# Changing a minibinder against Streptomyces NarL

The target was the nitrate/nitrite response regulator NarL from Streptomyces, possibly a single domain of it.

Target sequence: MHPSHAGDQRENGRRQPDFAALTRRETQVLALLASGQPNRSLARQLGISERTVRAHITSLTRKLGIPTRIEAALLAFQYRDTLSAP

Starting minibinder, 66 residues: DPVDEAREMIKNGDIRLLKVLIAYLELMRSPYIANKGKMSPKKYKRLMKRNAEFYKMAKARLKALQ

Predicted complex (target, then binder):
Amino acid sequence: MHPSHAGDQRENGRRQPDFAALTRRETQVLALLASGQPNRSLARQLGISERTVRAHITSLTRKLGIPTRIEAALLAFQYRDTLSAP
Amino acid sequence: DPVDEAREMIKNGDIRLLKVLIAYLELMRSPYIANKGKMSPKKYKRLMKRNAEFYKMAKARLKALQ
Repeated sequence: MHPSHAGDQRENGRRQPDFAALTRRETQVLALLASGQPNRSLARQLGISERTVRAHITSLTRKLGIPTRIEAALLAFQYRDTLSAP
Repeated sequence: DPVDEAREMIKNGDIRLLKVLIAYLELMRSPYIANKGKMSPKKYKRLMKRNAEFYKMAKARLKALQ
């Protein structure tokens, strides 16, 4: 259930967020946040509801240990080369 | 939506969150402009005006807290 041995979670590994904790869909959502697209565009692209997009954003911010979607967008922009921004 | 979160951060955010918001507003000017073809000129102009107002408010609030 929990990944017991990930030495760079949120305590001492704050240099790079734990992107491995994200699902593929969550990673795609994160990368799209960097481009400033509205939820409607993300939902259409992913074939899901806007409510489900919001749920993905809530989940990924929780997994990354960050408090806001705005901080997630900053991280996504900073690491956009690593995230393979579409 | 980032607009709703920006309002909340300006109202209730601490120094750390205000600095995050300021960085975001500076950054989003660049990628959001690249997406210009998907937004009417009037909506784009309104968005940029709103972001500038948020930036000014966030800077003022940050200064008051420091």

The site on the target centred on a helical stretch containing Arg69, Ile70, Glu71, Ala73, Leu74 and Phe77, preceded by Pro67 and Thr68 in a loop. Nearby lay Ala34, Ser35 and the loop residue Gly36.

At the binder's N-terminus, Asp1 formed a salt bridge with target Arg69. From helix 1, Pro2 rested on Arg69, Glu5 hydrogen-bonded to the backbone of Arg69 and Ile70, and Met9 lay against Ile70. From helix 2, Val20, Ala23, Tyr24 and Leu27 covered the target helix between Ile70 and Phe77, while Met28 reached Gly36.

All structures and outcomes here were computed, so each verdict reflects a prediction and not a laboratory measurement. Each trial altered the running best, initially the starting design, and only changes that improved on it were carried forward.

## Trial 1: Glu5Leu

Glu5Leu was predicted to be strongly deleterious. The binder's glutamate had nestled against target Arg69 and Ile70 and hydrogen-bonded to their backbone, but with leucine the binder could not be placed reliably. A carboxylate can accept hydrogen bonds from exposed amides at the start of a helix, whereas a hydrocarbon cannot, which probably explains the loss.

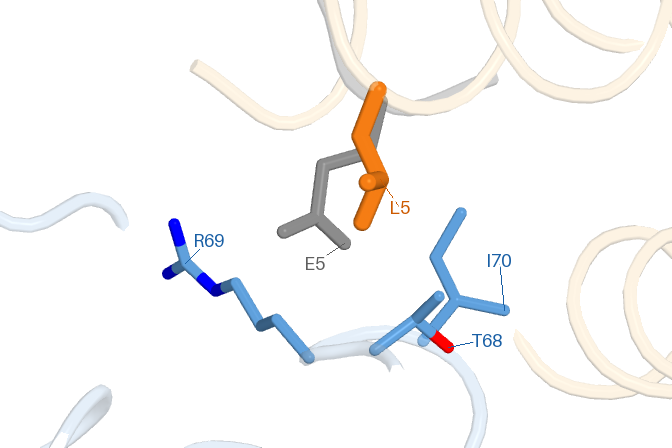
Glu5Leu overlaid on the earlier pose, with the old side chain gray, the new one orange and target Thr68, Arg69 and Ile70 blue. These views use one predicted model apiece and draw its polar contacts as dashes; some don't hold up in repeat predictions, and the text doesn't count them.

## Trial 2: Glu5Phe

Glu5Phe scored far below the running best. Again, no dependable binding arrangement emerged. Phenylalanine offered more nonpolar surface for target Ile70, but this apparently could not replace the backbone hydrogen bonds.

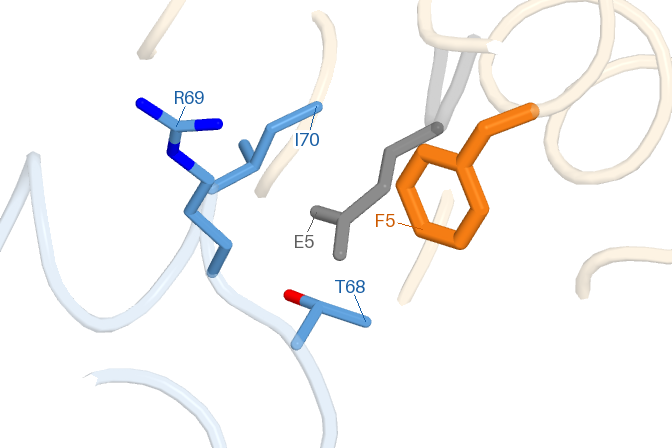
Glu5Phe overlaid on the earlier pose, beside target Thr68, Arg69 and Ile70.

## Trial 3: Asp1Asn + Glu5Ile

With Asp1Asn + Glu5Ile, predicted affinity decreased sharply. The pair removed both the charge that paired with target Arg69 and the carboxylate that held the target backbone, and the binder's position became uncertain. Losing Glu5 could have sufficed, judging from the earlier trials, so the cost of Asp1Asn remained unknown.

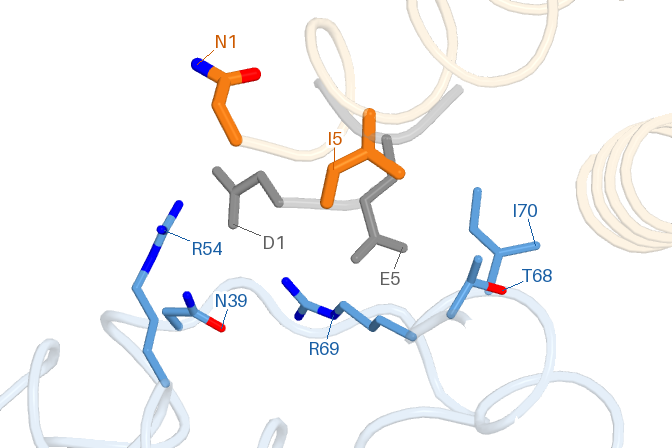
Asp1Asn + Glu5Ile superimposed on the earlier pose, near target Asn39, Arg69 and Ile70.

## Trial 4: Leu21His

The predicted effect of Leu21His was strongly negative. Binder Leu21 had only grazed target Ile70, yet histidine left the complex without a well-defined geometry. So light a contact hardly explains the result. Perhaps the polar ring disturbed the packing of the binder's own helices.

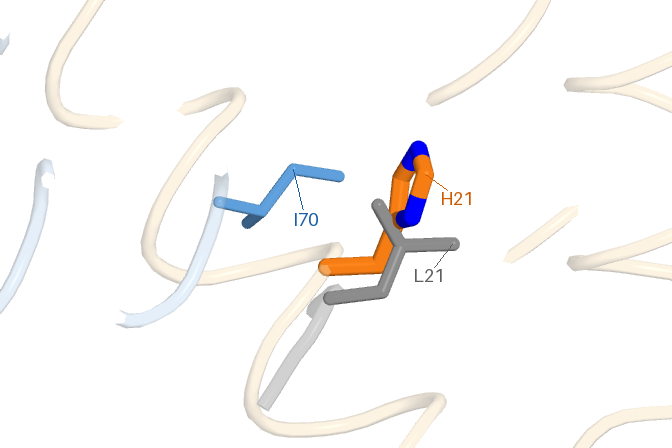
Leu21His next to target Ile70.

## Trial 5: Met57Gln

Met57Gln was predicted to be beneficial, and the variant became the running best. Neither methionine nor glutamine at this helix 3 position made a lasting contact with the target. Elsewhere, binder Leu21 settled against target Ile70. The gain may have come indirectly through the helical bundle, but the contacts did not show how.

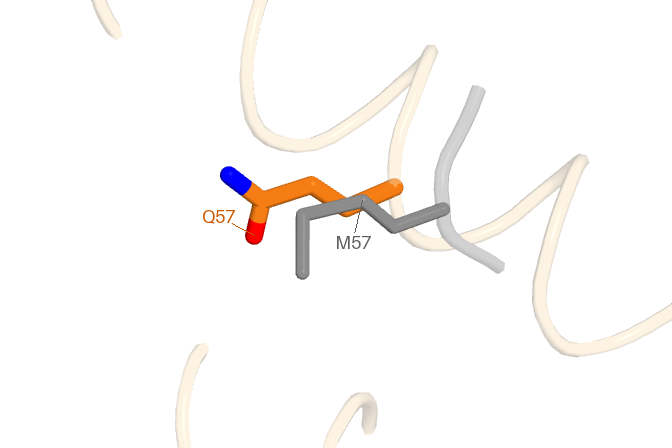
Met57Gln, with no target residue near enough to be drawn.

## Trial 6: Asp1Gln + Glu5Leu

Asp1Gln + Glu5Leu was predicted to bind far worse than the running best, which now carried Gln57. In that design, binder Asp1 only brushed target Asn39 and Arg69, whereas Glu5 kept its backbone hydrogen bonds and also lay against Thr68. The variant had no reliable placement. Since Glu5Leu alone had behaved similarly, it was the likelier cause.

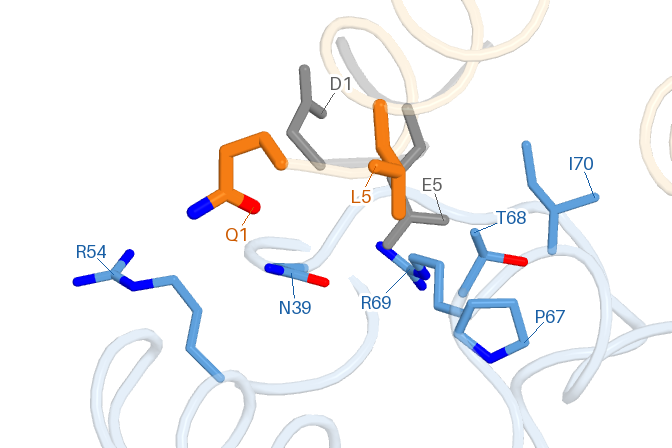
Asp1Gln + Glu5Leu overlaid on the earlier pose, near target Asn39, Thr68, Arg69 and Ile70.

## Trial 7: Tyr24Thr + Tyr32His

Tyr24Thr + Tyr32His scored below the running best. Binder Tyr24 had covered target Ile70 and Ala73, but the variant docked differently, with threonine against Arg69 and Ile70. Binder His32 met target Arg54, where tyrosine had made no consistent contact. Removing the large ring at position 24 may have prompted the rearrangement, although the two changes were not separated.

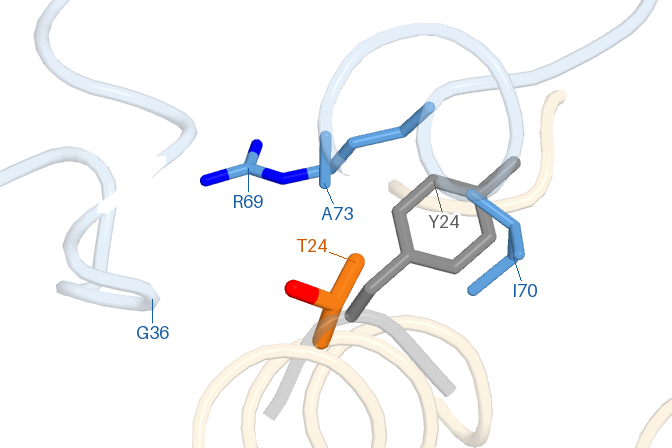
Tyr24Thr with the old binder overlaid on the new pose, among target Gly36, Arg69, Ile70 and Ala73.

## Trial 8: Met9Ile

Predicted affinity decreased with Met9Ile. Methionine had reached from helix 1 to press against target Ile70, while isoleucine scarcely made contact. Both are hydrophobic, so the length and flexibility of the unbranched chain probably mattered.

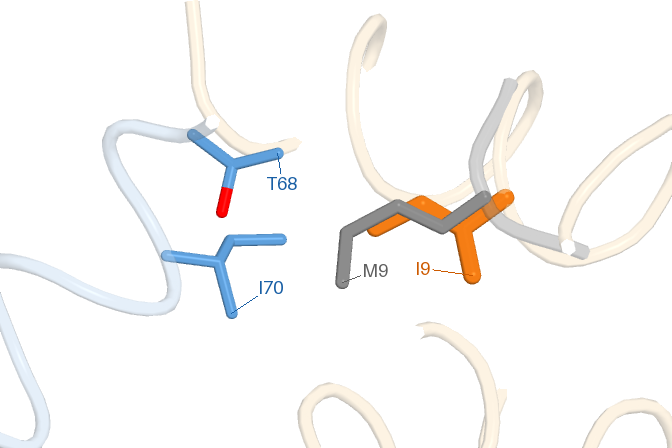
Met9Ile beside target Thr68 and Ile70.

## Trial 9: Pro2Leu + Met48Leu

Pro2Leu + Met48Leu had a negative predicted effect. Binder Pro2 had touched target Arg69, and leucine extended that contact to Gly36 and Ile70. Position 48, in helix 3, had no stable target contact before or after. The wider footprint does not explain the decline. Proline often suits the start of a helix, but either change could have been responsible.

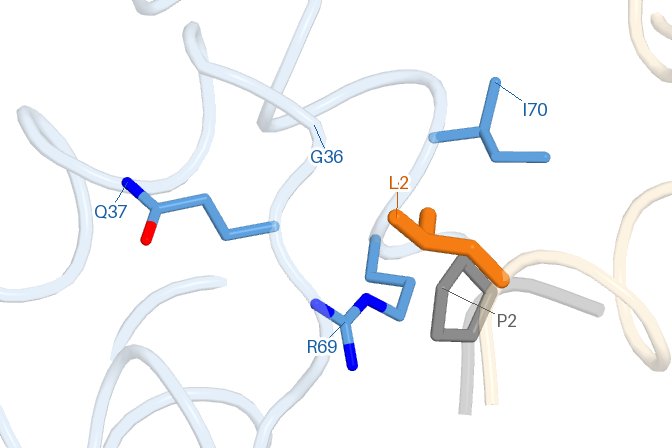
Pro2Leu with target Gly36, Gln37, Arg69 and Ile70.

## Trial 10: Ala23Val

Ala23Val was predicted to be deleterious. Both side chains sat against target Leu74, so the added bulk found no new partner. Valine may have crowded a close fit, or its branching near the backbone may have suited helix 2 less well than alanine.

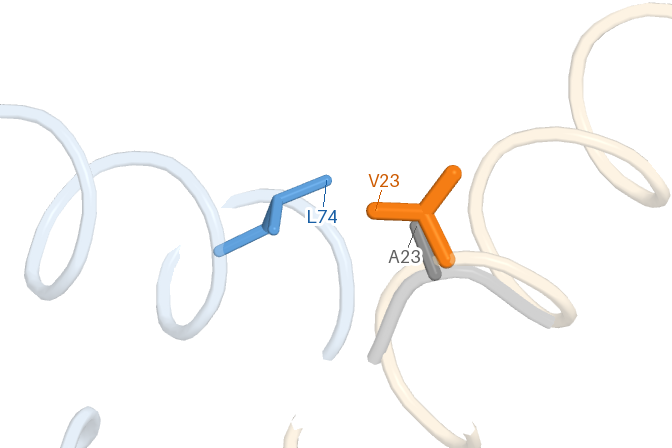
Ala23Val facing target Leu74.

## Trial 11: Arg16Asn

Arg16Asn brought a large decrease in predicted affinity. In the running best, Arg16 on binder helix 2 formed a salt bridge with target Glu71. The shorter, uncharged asparagine made no persistent target contact, and binder Leu21 also lost its hold on Ile70. This suggested that Glu71 was best met by a long, positively charged side chain.

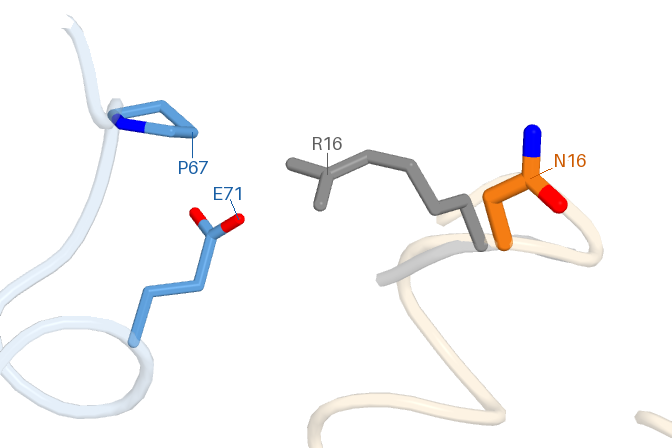
Arg16Asn near target Pro67 and Glu71.

## Trial 12: Leu27Phe

Leu27Phe was predicted to be neutral and was not kept. The binder's leucine had leaned on target Phe77, and phenylalanine preserved that contact while also reaching Ala34. This part of the site seemed to have room for a larger hydrophobic group without rewarding it.

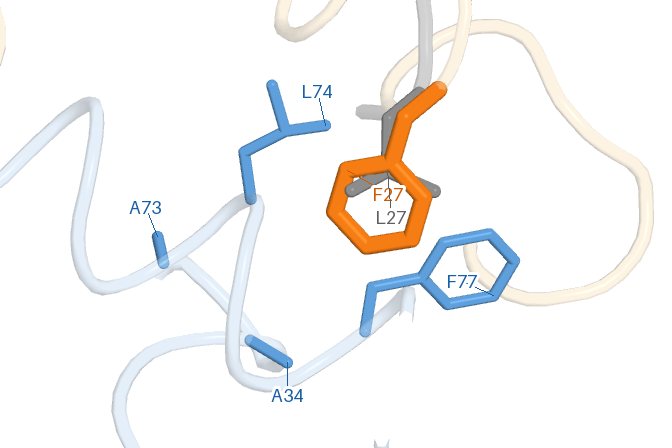
Leu27Phe among target Ala34, Ala73, Leu74 and Phe77.

## Trial 13: Met9Arg + Arg16Val

Met9Arg + Arg16Val scored far below the running best. One change put a charge where methionine had covered target Ile70, and the other removed the salt-bridge partner of target Glu71. No trustworthy arrangement of the complex resulted. Both changes were plausibly harmful, and an arginine at position 9 evidently did not make up for the one removed.

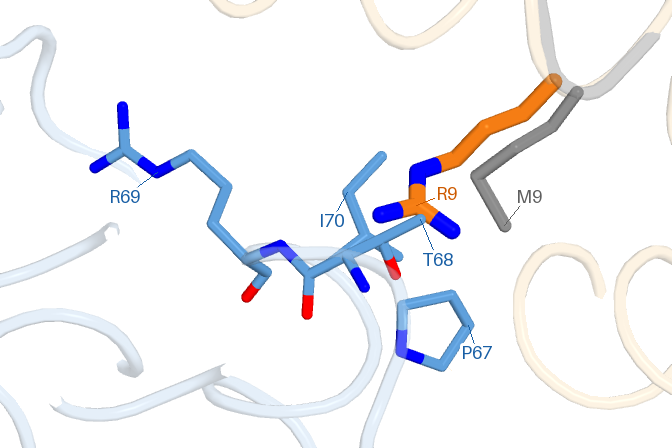
Met9Arg superimposed on the earlier pose, beside target Pro67, Thr68, Arg69 and Ile70.

## Trial 14: Met9Tyr

The Met9Tyr variant was predicted to bind worse. Tyrosine retained the contact with target Ile70 and added packing and a hydrogen bond with Thr68, but binder Leu21 slipped off Ile70. Together with Met9Ile, this suggested that a slender, flexible side chain fitted here better than a branched one or a rigid ring.

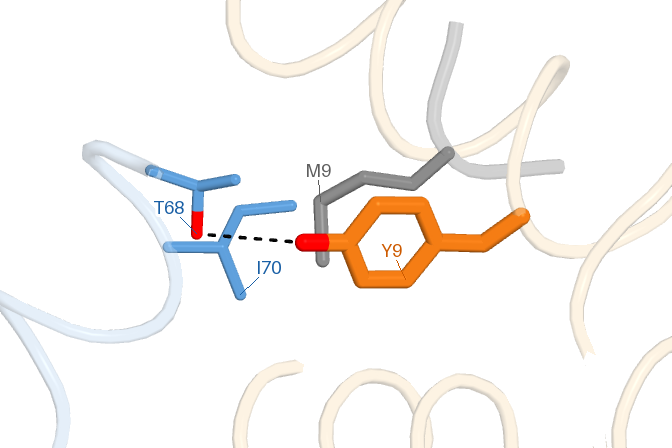
Met9Tyr with target Thr68 and Ile70.

## Trial 15: Val20Ile

For Val20Ile, the predicted effect was negative. This helix 2 position rested against target Glu71 with either side chain, so the contacts offered no clear explanation. The space may simply have been too tight for an extra carbon.

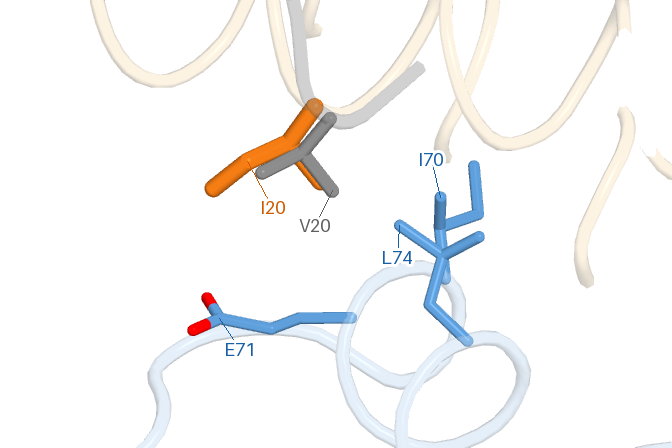
Val20Ile beside target Ile70, Glu71 and Leu74.

## Trial 16: Ala6Met + Val20Arg

Ala6Met + Val20Arg was predicted to be highly deleterious. Binder Ala6 had lightly touched target Ile70, and Val20 had sat against Glu71. With both enlarged, the binder had no clear position on the target. Arginine might in principle have paired with Glu71, but crowding at either position could have outweighed that attraction.

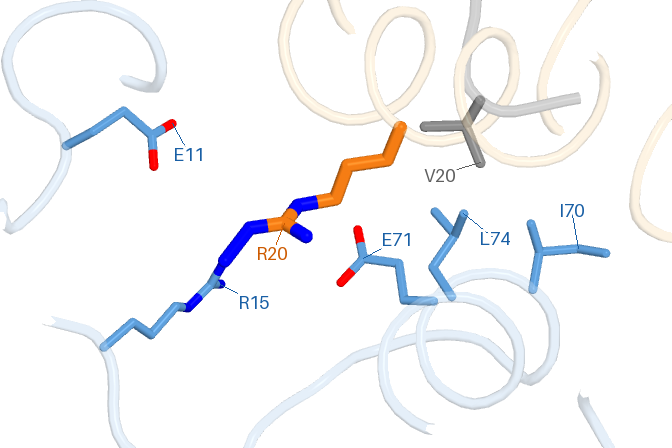
Val20Arg with target Glu11, Arg15, Ile70, Glu71 and Leu74.

## Trial 17: Tyr24Ile

Predicted affinity decreased steeply with Tyr24Ile. The binder's tyrosine had spanned target Ile70 and Ala73, and with isoleucine the docking became unreliable. Hydrophobicity alone was apparently insufficient. A need for the broad aromatic ring would also fit the earlier variant containing Tyr24Thr.

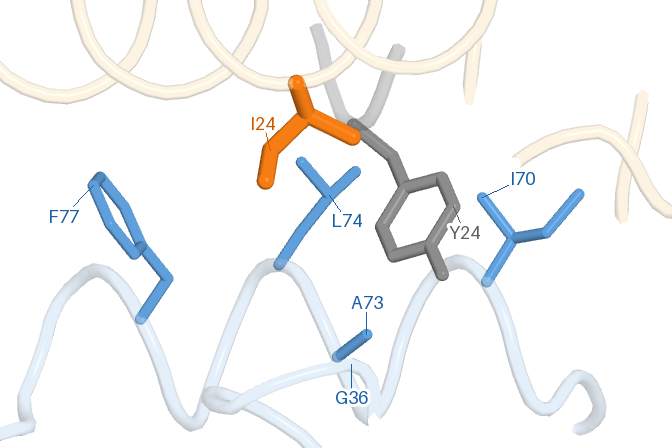
Tyr24Ile among target Gly36, Ile70, Ala73, Leu74 and Phe77.

## Trial 18: Met28Ser

Met28Ser scored about level with the running best, so methionine stayed. Serine gave up the contact with target Gly36, and the binder shifted. Its Tyr24 gained a hydrogen bond to the backbone of target Ala34, while its Ser30 and Ile33 met target Phe77 and Ser35, respectively. These gains may have offset the loss.

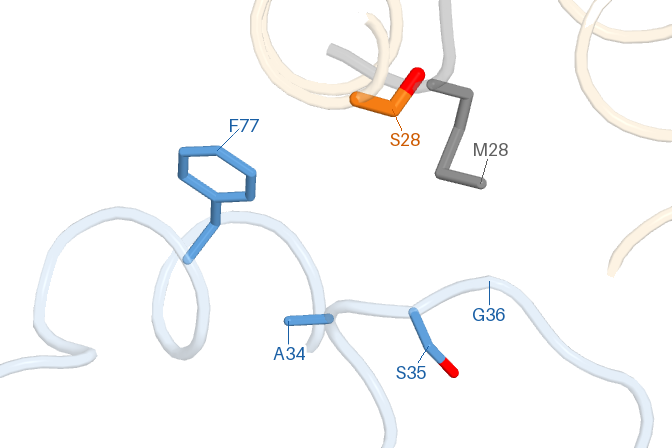
Met28Ser near target Ala34, Ser35, Gly36 and Phe77.

## Trial 19: Ser30Ala + Pro31Leu

Ser30Ala + Pro31Leu was predicted to bind better and became the running best. Neither original residue had consistently touched the target. Binder Leu31 now lay against target Ser35, Ala30 remained without a regular partner, and the contact between binder Leu21 and target Ile70 was lost. The new packing may have helped, as may the greater helix preference of alanine and leucine, but neither change was tested alone.

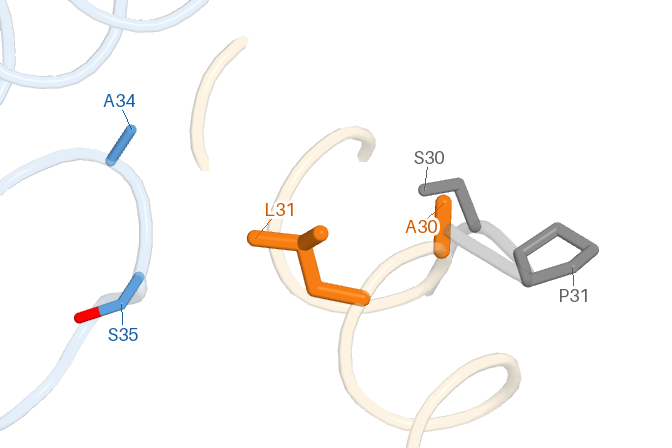
Ser30Ala + Pro31Leu with the old binder overlaid on the new pose, beside target Ala34 and Ser35.

## The resulting design: Ser30Ala + Pro31Leu + Met57Gln

The best design overall carried Ser30Ala + Pro31Leu + Met57Gln. It scored far above the starting design, and its interface was predicted with confidence. All the retained changes fell at positions that initially had no lasting target contact.

Final sequence: DPVDEAREMIKNGDIRLLKVLIAYLELMRALYIANKGKMSPKKYKRLMKRNAEFYKQAKARLKALQ

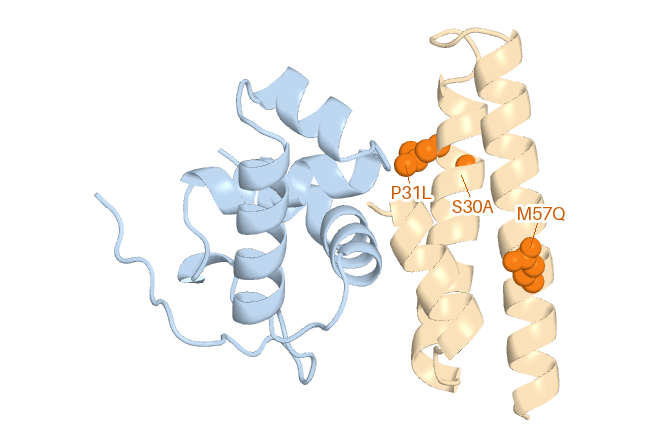
The whole final complex, with the target pale blue, the binder pale orange and the side chains that differ from the start as orange spheres.

## What this target wants from a binder

The predictions favored a binder that combined polar anchors with closely fitted hydrophobic packing. The strongest evidence pointed to a glutamate at binder position 5 for the backbone of target Arg69 and Ile70, an arginine at 16 for target Glu71, and a tyrosine at 24 lying across target Ile70, Ala73 and Leu74.

Around these, they favored a flexible methionine at 9 against target Ile70, a compact valine at 20 against Glu71 and a small alanine at 23 against Leu74. Leucine was preferred to histidine at 21, although its target contact appeared dispensable. Further along helix 2 there was more freedom: position 27 accepted leucine or phenylalanine against target Phe77, position 28 tolerated serine, and alanine at 30 together with leucine at 31 extended the interface to target Ser35.

The predictions argued against hydrophobic replacements for Glu5, uncharged residues at 16, smaller branched residues at 24 and added bulk at 20 or 23. Nor did they favor extra contacts for their own sake, since several variants touched more of the target without any increase in predicted affinity.